Tuning a nanobody against a HigA antidote protein

The target is a HigA family addiction module antidote protein from Ignavibacteria.

Target sequence: MINREYKYIPPVFYPPGETLSERLEELGISSETFAAQVNLPEEVVISVLKGDAPITPEIAEKLEKALKLPACFWLNMQKDYDEFQKKKNNQ

Starting nanobody, numbered sequentially along the chain: QVQLQESGGGLVQAGGSLRLSCAASGNGFEYYNNGWYRQAPGKEREFVAAITIFGRTDYADSVKGRFTISRDNAKNTVYLQMNSLKPEDTAVYYCASRSWRYWGQGTQVTVSS

Here is the predicted structure of the unmutated complex.
């Protein structure tokens, strides 16, 4: 079989804000506490958690330092989410 | 890039169990969400189970309570434990990483009555 990217859009897709929310819940950290830890306004953290603001390179670096998940993987999650949204809107 | 290789498929009697494995090669496996999908002849590929990088799991209603997805980051492997198998579980099972971006070649599971 030829190894090609499959075009099926899965019914389960995890936006990066949901992944961040899952980690904060696991650690027992509020958005207010986390915002202070990473030196971001809480409203920015909340916007990312809701999916209202993207994970930018600056935010991804802060997430790497605080959560030990490399910045490139946060950015990849954001890229995948943006691509998923494009495919969903085009259907 | 991540490459995926499924194994563990085969022929099993209804009520039996199988454990599928998905071995990943490449760096960064522990940083991807992973899933299992299946496709029966003449049907569209359907979702079976998913596991996040932090261990949250989701299941299709048809397999909930019978199938368990898990991951072992030390071995770069995702598992699907399939219990109480039924003939309707017969399909090619595909491992997927990064939601739908990387796919394995599939492993055949056949459940006889």
């Amino acid at each position: 079989m030829i190894n090609r990217e499959y075009k099926y859009i899965p019914p389960v897709f995890y936006p990066p804000g949901e992944t961040l929310s899952e980690r904060l819940e696991e650690l027992g950290i509020s958005s207010e506490t986390f915002a202070a830890q990473v030196n971001l306004p809480e409203e920015v953290v909340i916007s990312v958690l809701k999916g209202d603001a993207p994970i930018t390179p600056e935010i991804a670096e802060k997430l790497e330092k605080a959560l030990k998940l490399p910045a490139c993987f946060w950015l990849n999650m954001q890229k995948d989410y943006d691509e998923f949204q494009k495919k969903k809107n085009n259907q | 890039q991540v490459q995926l290789q499924e194994s563990g498929g085969g022929l099993v009697q209804a009520g039996g169990s199988l454990r599928l494995s998905c071995a990943a090669s490449g760096n960064g496996f522990e940083y991807y969400n992973n899933g299992w999908y299946r496709q029966a002849p003449g049907k569209e590929r359907e979702f079976v189970a998913a596991i996040t990088i932090f261990g949250r799991t989701d299941y299709a209603d048809s397999v909930k309570g019978r199938f368990t997805i898990s991951r072992d980051n030390a071995k770069n492997t995702v598992y699907l434990q399939m219990n109480s198998l039924k003939p309707e579980d017969t399909a090619v099972y595909y491992c997927a990483s990064r939601s739908w971006r990387y796919w394995g070649q599939g492993t055949q599971v056949t459940v006889s009555s």

All structures and binding outcomes here come from computation, and none from experiment.

Problem: The starting nanobody is the first template, the best design so far against which a mutant is judged. What does R56S, in its CDR2 loop, do?

Solution: It is predicted to weaken binding. In the template, R56 forms a salt bridge with the target's E18, rests against Y14 and E22, and hydrogen bonds to E22 through its own backbone. Serine is short and uncharged, so it probably cannot serve this acidic helix. The mutant has no reliable modelled pose.

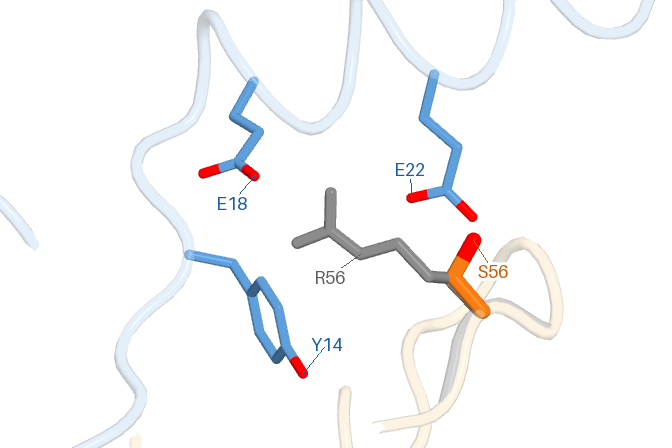
R56S laid onto the template's pose near target Y14, E18 and E22, with the old side chain gray, the new one orange and target residues blue. Here and below, any dashes link polar atoms that lie close in one sampled model; some don't hold up in repeat predictions, and the text doesn't count them.

Problem: How does the nanobody fare with N33D/G55L, in CDR1 and CDR2?

Solution: Computed binding goes down, and the template stays. N33 lies against the target's Y14, while G55 only grazes E22. Adding negative charge near an acidic surface could be costly, as could replacing a flexible glycine, but without a dependable pose the two cannot be separated.

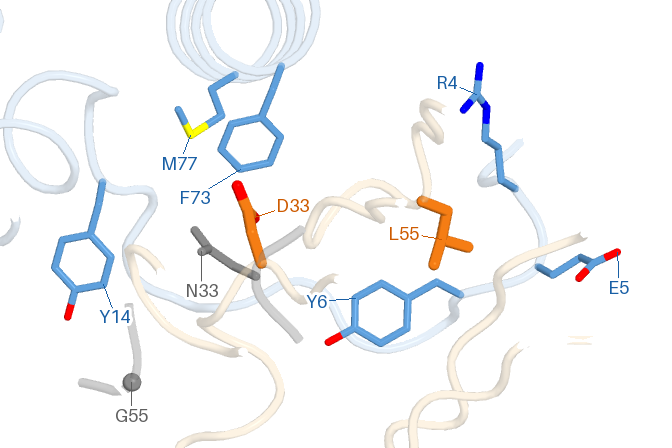
N33D/G55L, with target residues including Y14, F73 and M77.

Problem: What happens with Y31W/R56L/R101I, one substitution in each CDR?

Solution: The trio is predicted to diminish binding. Y31 sits on the target's L69, P70 and F73, and the arginines pair with target acids, R56 with E18 and R101 with E83. Leucine and isoleucine cannot form salt bridges, which is a plausible cause, though the bulkier tryptophan may also matter. The mutant's placement is uncertain.

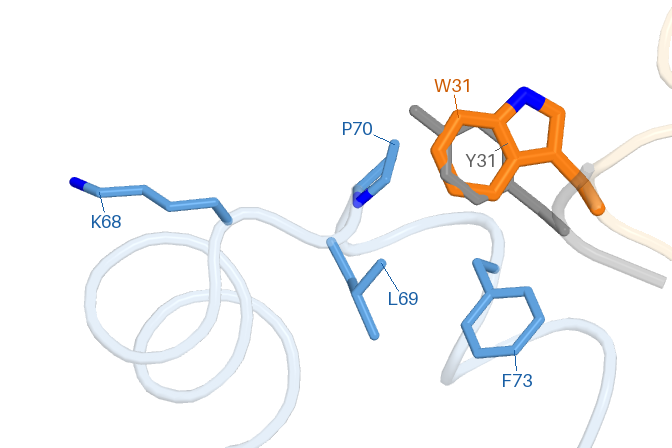
Y31W, with target K68, L69, P70 and F73.

Problem: What about Y31F/F54R/D58N, across CDR1 and CDR2?

Solution: Predicted binding is weaker, with no convincing pose. The template's F54 nestles among the target's T19, E22, R23 and L69, and D58 hydrogen bonds to Y14. An arginine at 54 would put positive charge beside target R23, but the more conservative changes at 31 and 58 cannot be cleared on this result.

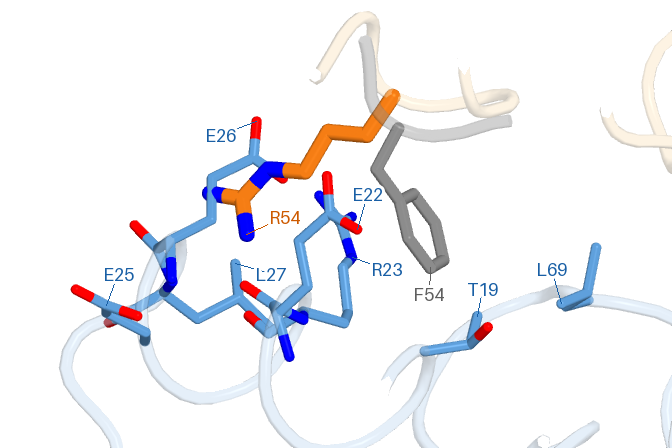
F54R laid onto the template's pose, with target residues including T19, E22, R23 and L69.

Problem: What does I53Y do in CDR2?

Solution: It is predicted to strengthen binding, and the mutant becomes the template. Isoleucine touches only the target's L69, whereas tyrosine also reaches F73. CDR1 adjusts as well: F29 takes over from Y31 on target P70 and F73, and Y32 meets M77. The larger ring seems to cover this hydrophobic patch better, outweighing the loss of R56's backbone hydrogen bond to target E22.

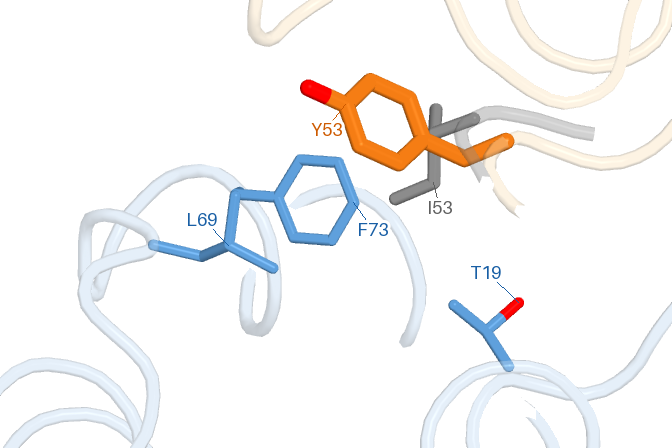
I53Y, with target T19, L69 and F73.

Problem: How does R98H, in CDR3, compare with this template?

Solution: Computed binding falls. R98 leans on the target's N76 and makes a salt bridge with D80. Histidine is shorter and usually neutral, so it probably cannot keep that pairing, although the mutant gives no trustworthy structure to check.

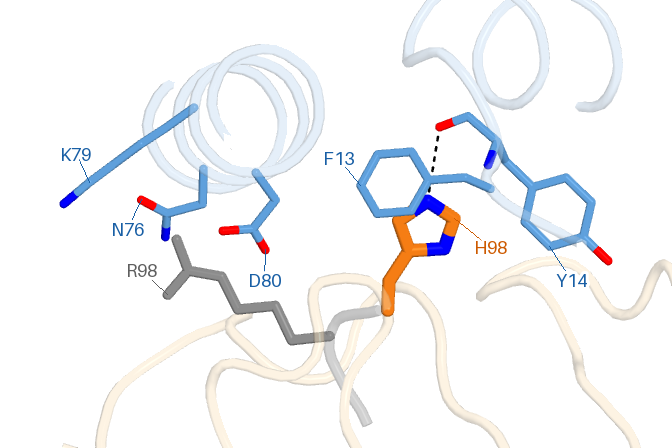
R98H, with target residues including N76, K79 and D80.

Problem: What follows from Y32R/F54L/R101Y, which touches every CDR?

Solution: This mutant is predicted to weaken binding greatly, and its pose is unresolved. Y32 lies along the target's F73, N76 and M77 and hydrogen bonds to D80. F54 covers target T19, R23 and L69, and R101 bridges to D80 and E83. Losing the rings at 32 and 54 or the charge at 101 could each contribute.

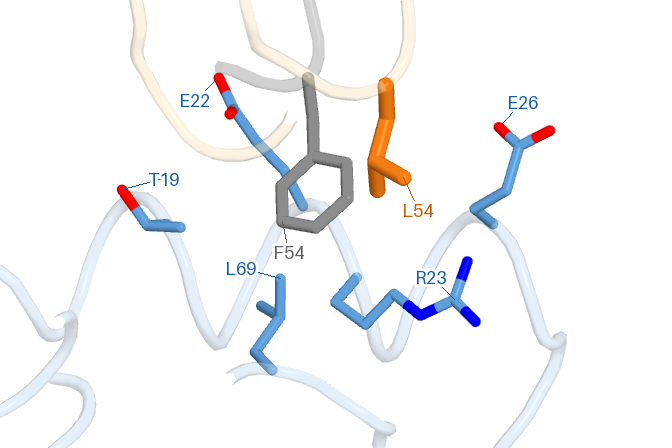
F54L, with target T19, E22, R23, E26 and L69.

Problem: What is the effect of A50V/S99G/R101H, in CDR2 and CDR3?

Solution: Computed binding goes up, making this the template. Alanine 50 hardly reaches the target's Y14, while valine settles against V12. Glycine 99 gives up most of serine's contact with target F13, and N33 now meets that ring and hydrogen bonds to the backbone of Y14. H101 trades arginine's salt bridges for contact with target D80 and a hydrogen bond to E83.

There are apparent costs: D58 lets go of target V12 and Y14, and R98 comes near the like-charged K79. Better packing along the target's V12 to Y14 loop may explain the net gain, but no single substitution can claim it.

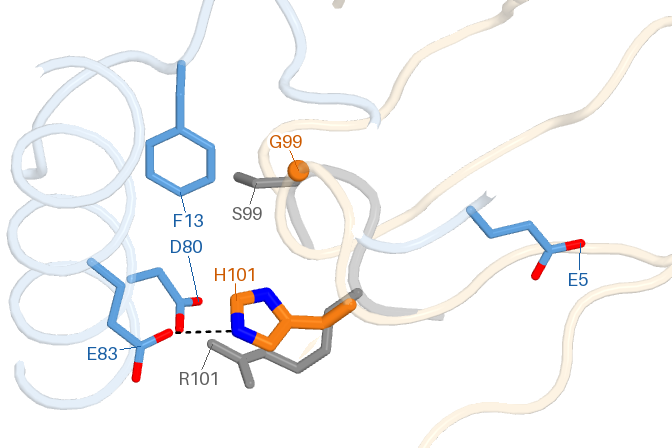
R101H and S99G, with target residues including F13, D80 and E83.

Problem: How does F54L fare when it comes as Y32F/T52I/F54L, in CDR1 and CDR2?

Solution: Predicted binding drops sharply. Phenylalanine lacks the hydroxyl with which Y32 hydrogen bonds to the target's M77 backbone and D80. Isoleucine likewise cannot replace T52's hydrogen bond to target E22, and leucine offers less surface than F54 to the helix around R23. All are possible causes, since the model cannot place this mutant with any assurance.

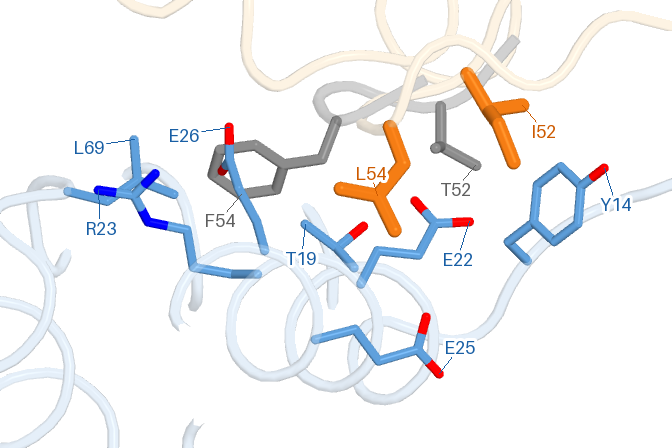
F54L and T52I, with target residues including Y14, E22, R23 and L69.

Problem: What does F29N/G99T, in CDR1 and CDR3, do?

Solution: The pair is predicted to diminish binding. F29 covers the target's L69, P70 and F73, whereas the smaller, polar asparagine touches P70 and C72. Threonine 99 gains contact with target P10 and F13, but N33 loses F13 and its bond to the Y14 backbone, and F47 leaves V12. Uncovering the hydrophobic patch and crowding the loop are both reasonable suspects.

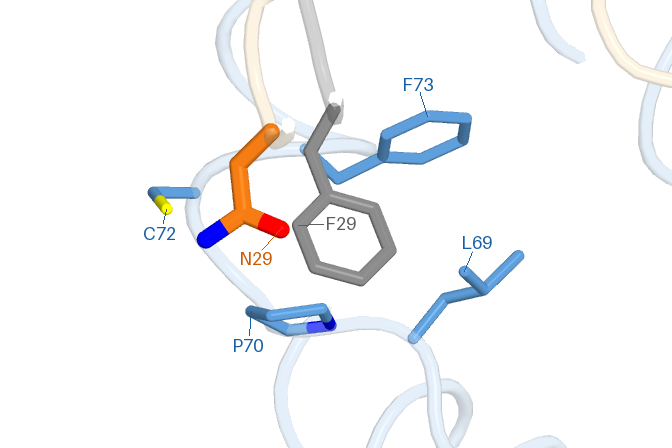
F29N, with target L69, P70, C72 and F73.

Problem: What about V50L/H101R, which enlarges position 50 and returns arginine to 101?

Solution: It is predicted to boost binding and is carried forward as the template. Leucine spans the target's V12 and Y14, where valine reaches only V12, and R101 recovers its salt bridges with D80 and E83. D58 regains its hydrogen bond to target Y14 and R98 is no longer close to K79, though F47 slips off V12. Fuller packing and restored charge pairing may both help.

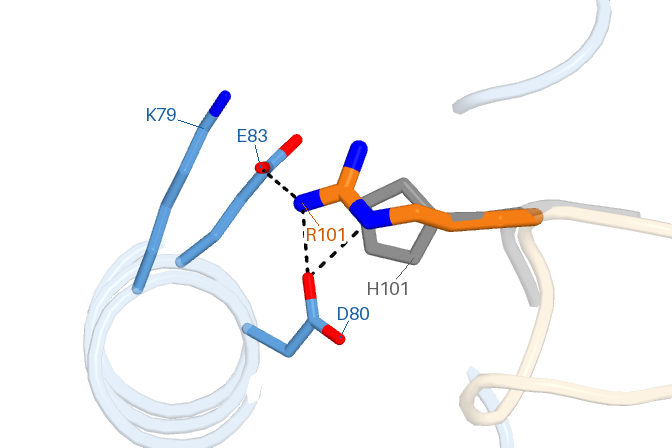
H101R, with target K79, D80 and E83.

Problem: What does D58N do on its own, at the end of CDR2?

Solution: Computed binding rises, and this mutant takes over as the template. Asparagine keeps the hydrogen bond to the target's Y14 and adds contact with V12, while N33 closes on Y14 and F47 returns to V12. A neutral amide probably sits more easily than a carboxylate against this largely nonpolar loop. The same substitution was part of an unsuccessful triple on the starting nanobody, which shows how little a combined result says about each member.

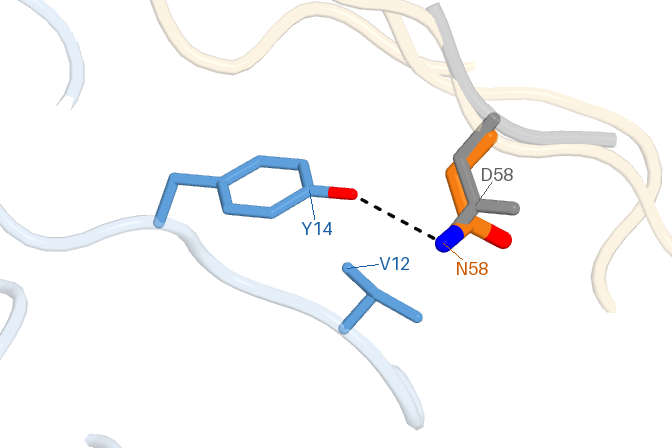
D58N, with target V12 and Y14.

Problem: How does N33R, in CDR1, affect the design?

Solution: It is predicted to weaken binding severely. Arginine keeps the hydrogen bond to the target's Y14 backbone and adds bonds to the P15 backbone and T19. However, it leaves target F13, while F47 loses V12 and N58 stops packing against V12 and Y14. The long side chain seems to disturb a close fit, at a cost that extra hydrogen bonds do not repay.

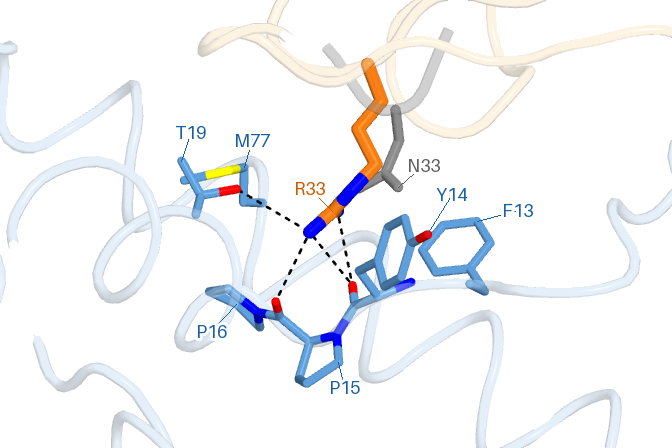
N33R, with target residues including F13, Y14, P15 and T19.

Problem: What comes of Y53R/G99P, in CDR2 and CDR3?

Solution: Computed binding goes down steeply, and no credible pose emerges. Arginine replaces the ring that covers the target's L69 and F73 with a charged chain. Proline restricts the backbone where glycine just brushes target P10 and F13, next to the nanobody's W100. Either change could be disruptive.

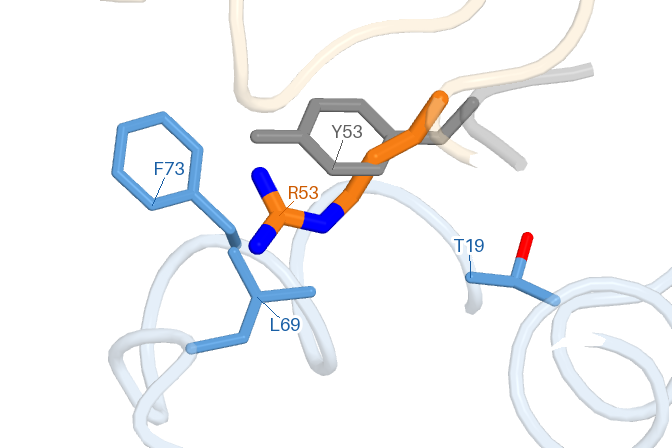
Y53R, with target T19, L69 and F73.

Problem: What happens with L50Q/N58G, both in CDR2?

Solution: A large loss of binding is predicted. Both template residues press on the target's V12 and Y14. Glutamine instead hydrogen bonds to the V12 backbone, glycine makes no lasting contact, and N33 also loses Y14. The framework gains a hydrogen bond from Y37 to the target's Y8 backbone and a salt bridge from E44 to K7, but Y37 leaves P10. Polar contacts again appear to be a poor exchange for packing on this loop.

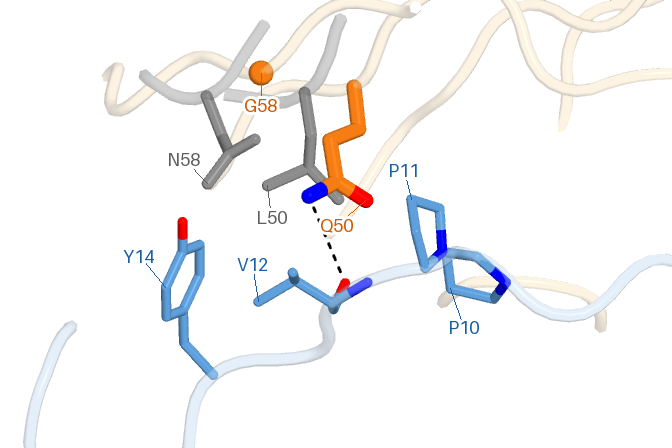
L50Q/N58G, with target P10, P11, V12 and Y14.

Problem: How does N33T/Y53H/F54A, across CDR1 and CDR2, turn out?

Solution: It is predicted to diminish binding, and the nanobody shifts on the target. T33 keeps the target's F13 but loses Y14. H53 moves from target L69 and F73 to T19 and E22, and A54 touches only E22. F29 also leaves the hydrophobic patch, where N27 and Y31 make new contacts. The large rings at 53 and 54 may help hold the original pose, though the change at 33 clouds that reading.

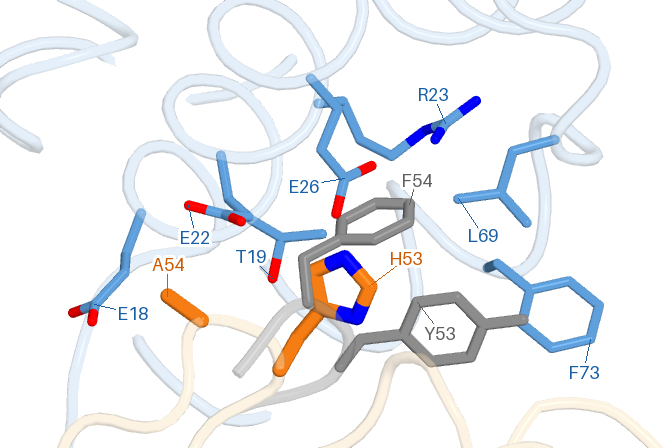
F54A and Y53H, with target residues including T19, E22, L69 and F73.

Problem: What does R56A, in CDR2, do to the current template?

Solution: Predicted binding is much weaker, with no settled pose. Here R56 hydrogen bonds to the target's Y14, lies against E22 and forms a salt bridge with E18. A methyl group can hardly replace any of this. Together with the serine mutant, the result suggests that this position needs arginine's reach, its charge, or both.

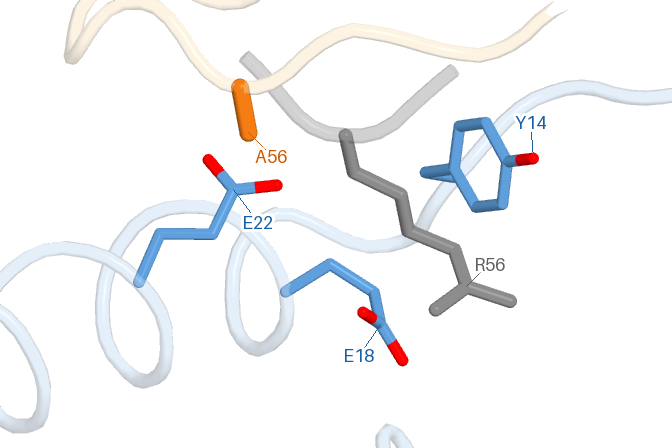
R56A, with target Y14, E18 and E22.

Problem: What about R101W, in CDR3?

Solution: It is predicted to weaken binding substantially. The salt bridges to the target's D80 and E83 vanish, and tryptophan only skims E83. N33 also loses target F13 and Y14, while Y32 gains a bond to the N76 backbone and W100 meets Y6. These acids seem to suit arginine, and to tolerate a small polar histidine, far better than a bulky, mostly nonpolar ring.

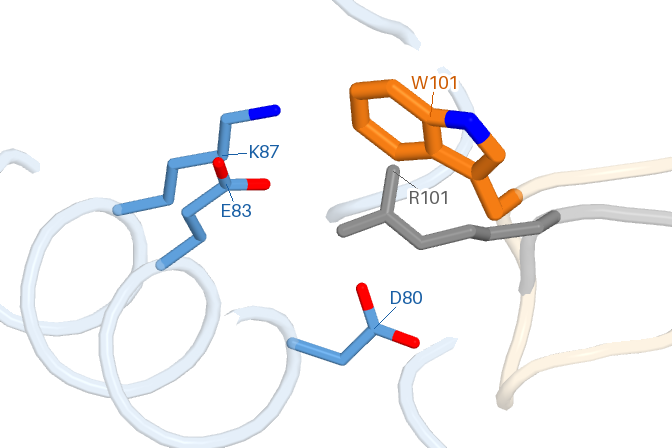
R101W, with target D80, E83 and K87.

Problem: How does T52H/F54W/W100F, in CDR2 and CDR3, fare?

Solution: Computed binding falls a long way, and the pose is in doubt. T52 hydrogen bonds to the target's E22 and F54 fits against T19, R23 and L69, so larger residues may crowd both sites. W100 lies between target P10 and F13 on one side and the helix bearing D80, E83, F84 and K87 on the other, a space phenylalanine may underfill. The effects cannot be told apart.

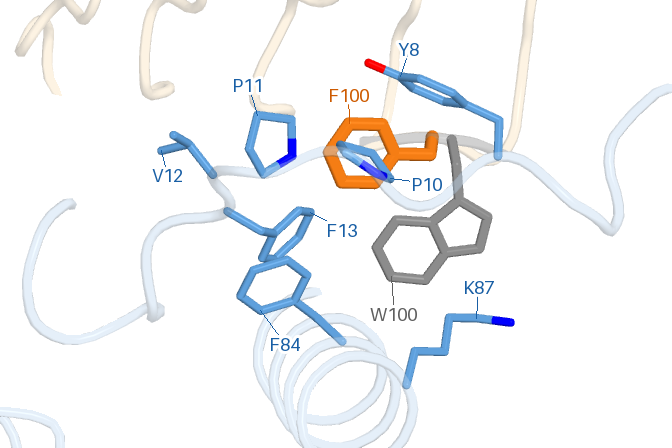
W100F laid onto the template's pose, with target residues including P10, F13, F84 and K87.

The best design overall carries A50L/I53Y/D58N/S99G, with R101 as it began. It is predicted to bind far more strongly than the starting nanobody, and its modelled interface is well defined.

Final sequence: QVQLQESGGGLVQAGGSLRLSCAASGNGFEYYNNGWYRQAPGKEREFVALITYFGRTNYADSVKGRFTISRDNAKNTVYLQMNSLKPEDTAVYYCASRGWRYWGQGTQVTVSS

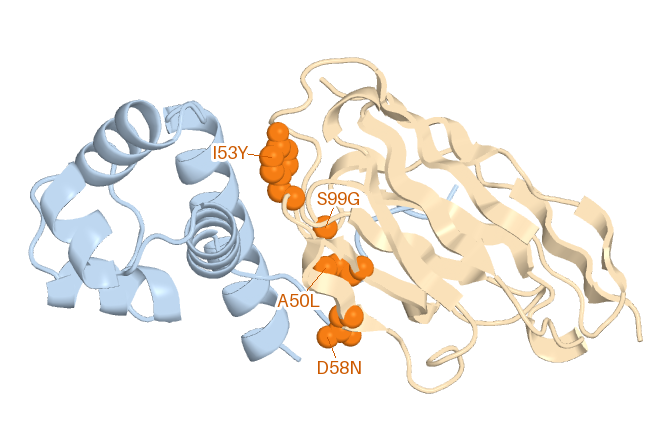
The final complex, with the target pale blue, the nanobody pale orange and the side chains that differ from the start as orange spheres.

The predictions favor a close, mostly nonpolar fit along the target's P10 to Y14 loop. The nanobody supplies leucine at 50, neutral asparagines at 33 and 58, tryptophan at 100 and the framework rings Y37 and F47, with glycine at 99 perhaps leaving room. On the target's L69, P70 and F73 patch and the neighbouring helices, they favor aromatic rings at 29, 32, 53 and 54, with the hydroxyls of Y32 and T52 bonding to target D80 and E22. Of these rings, only Y53 is supported by a single substitution.

The target's acids call for long, positive side chains: R56 for E18, R98 for D80, and R101 for D80 and E83. The predictions argue against shortening the arginines at 56 and 98, placing a bulky ring at 101, forcing a long side chain into 33, or trading packing on the target's V12 and Y14 for extra polar contacts.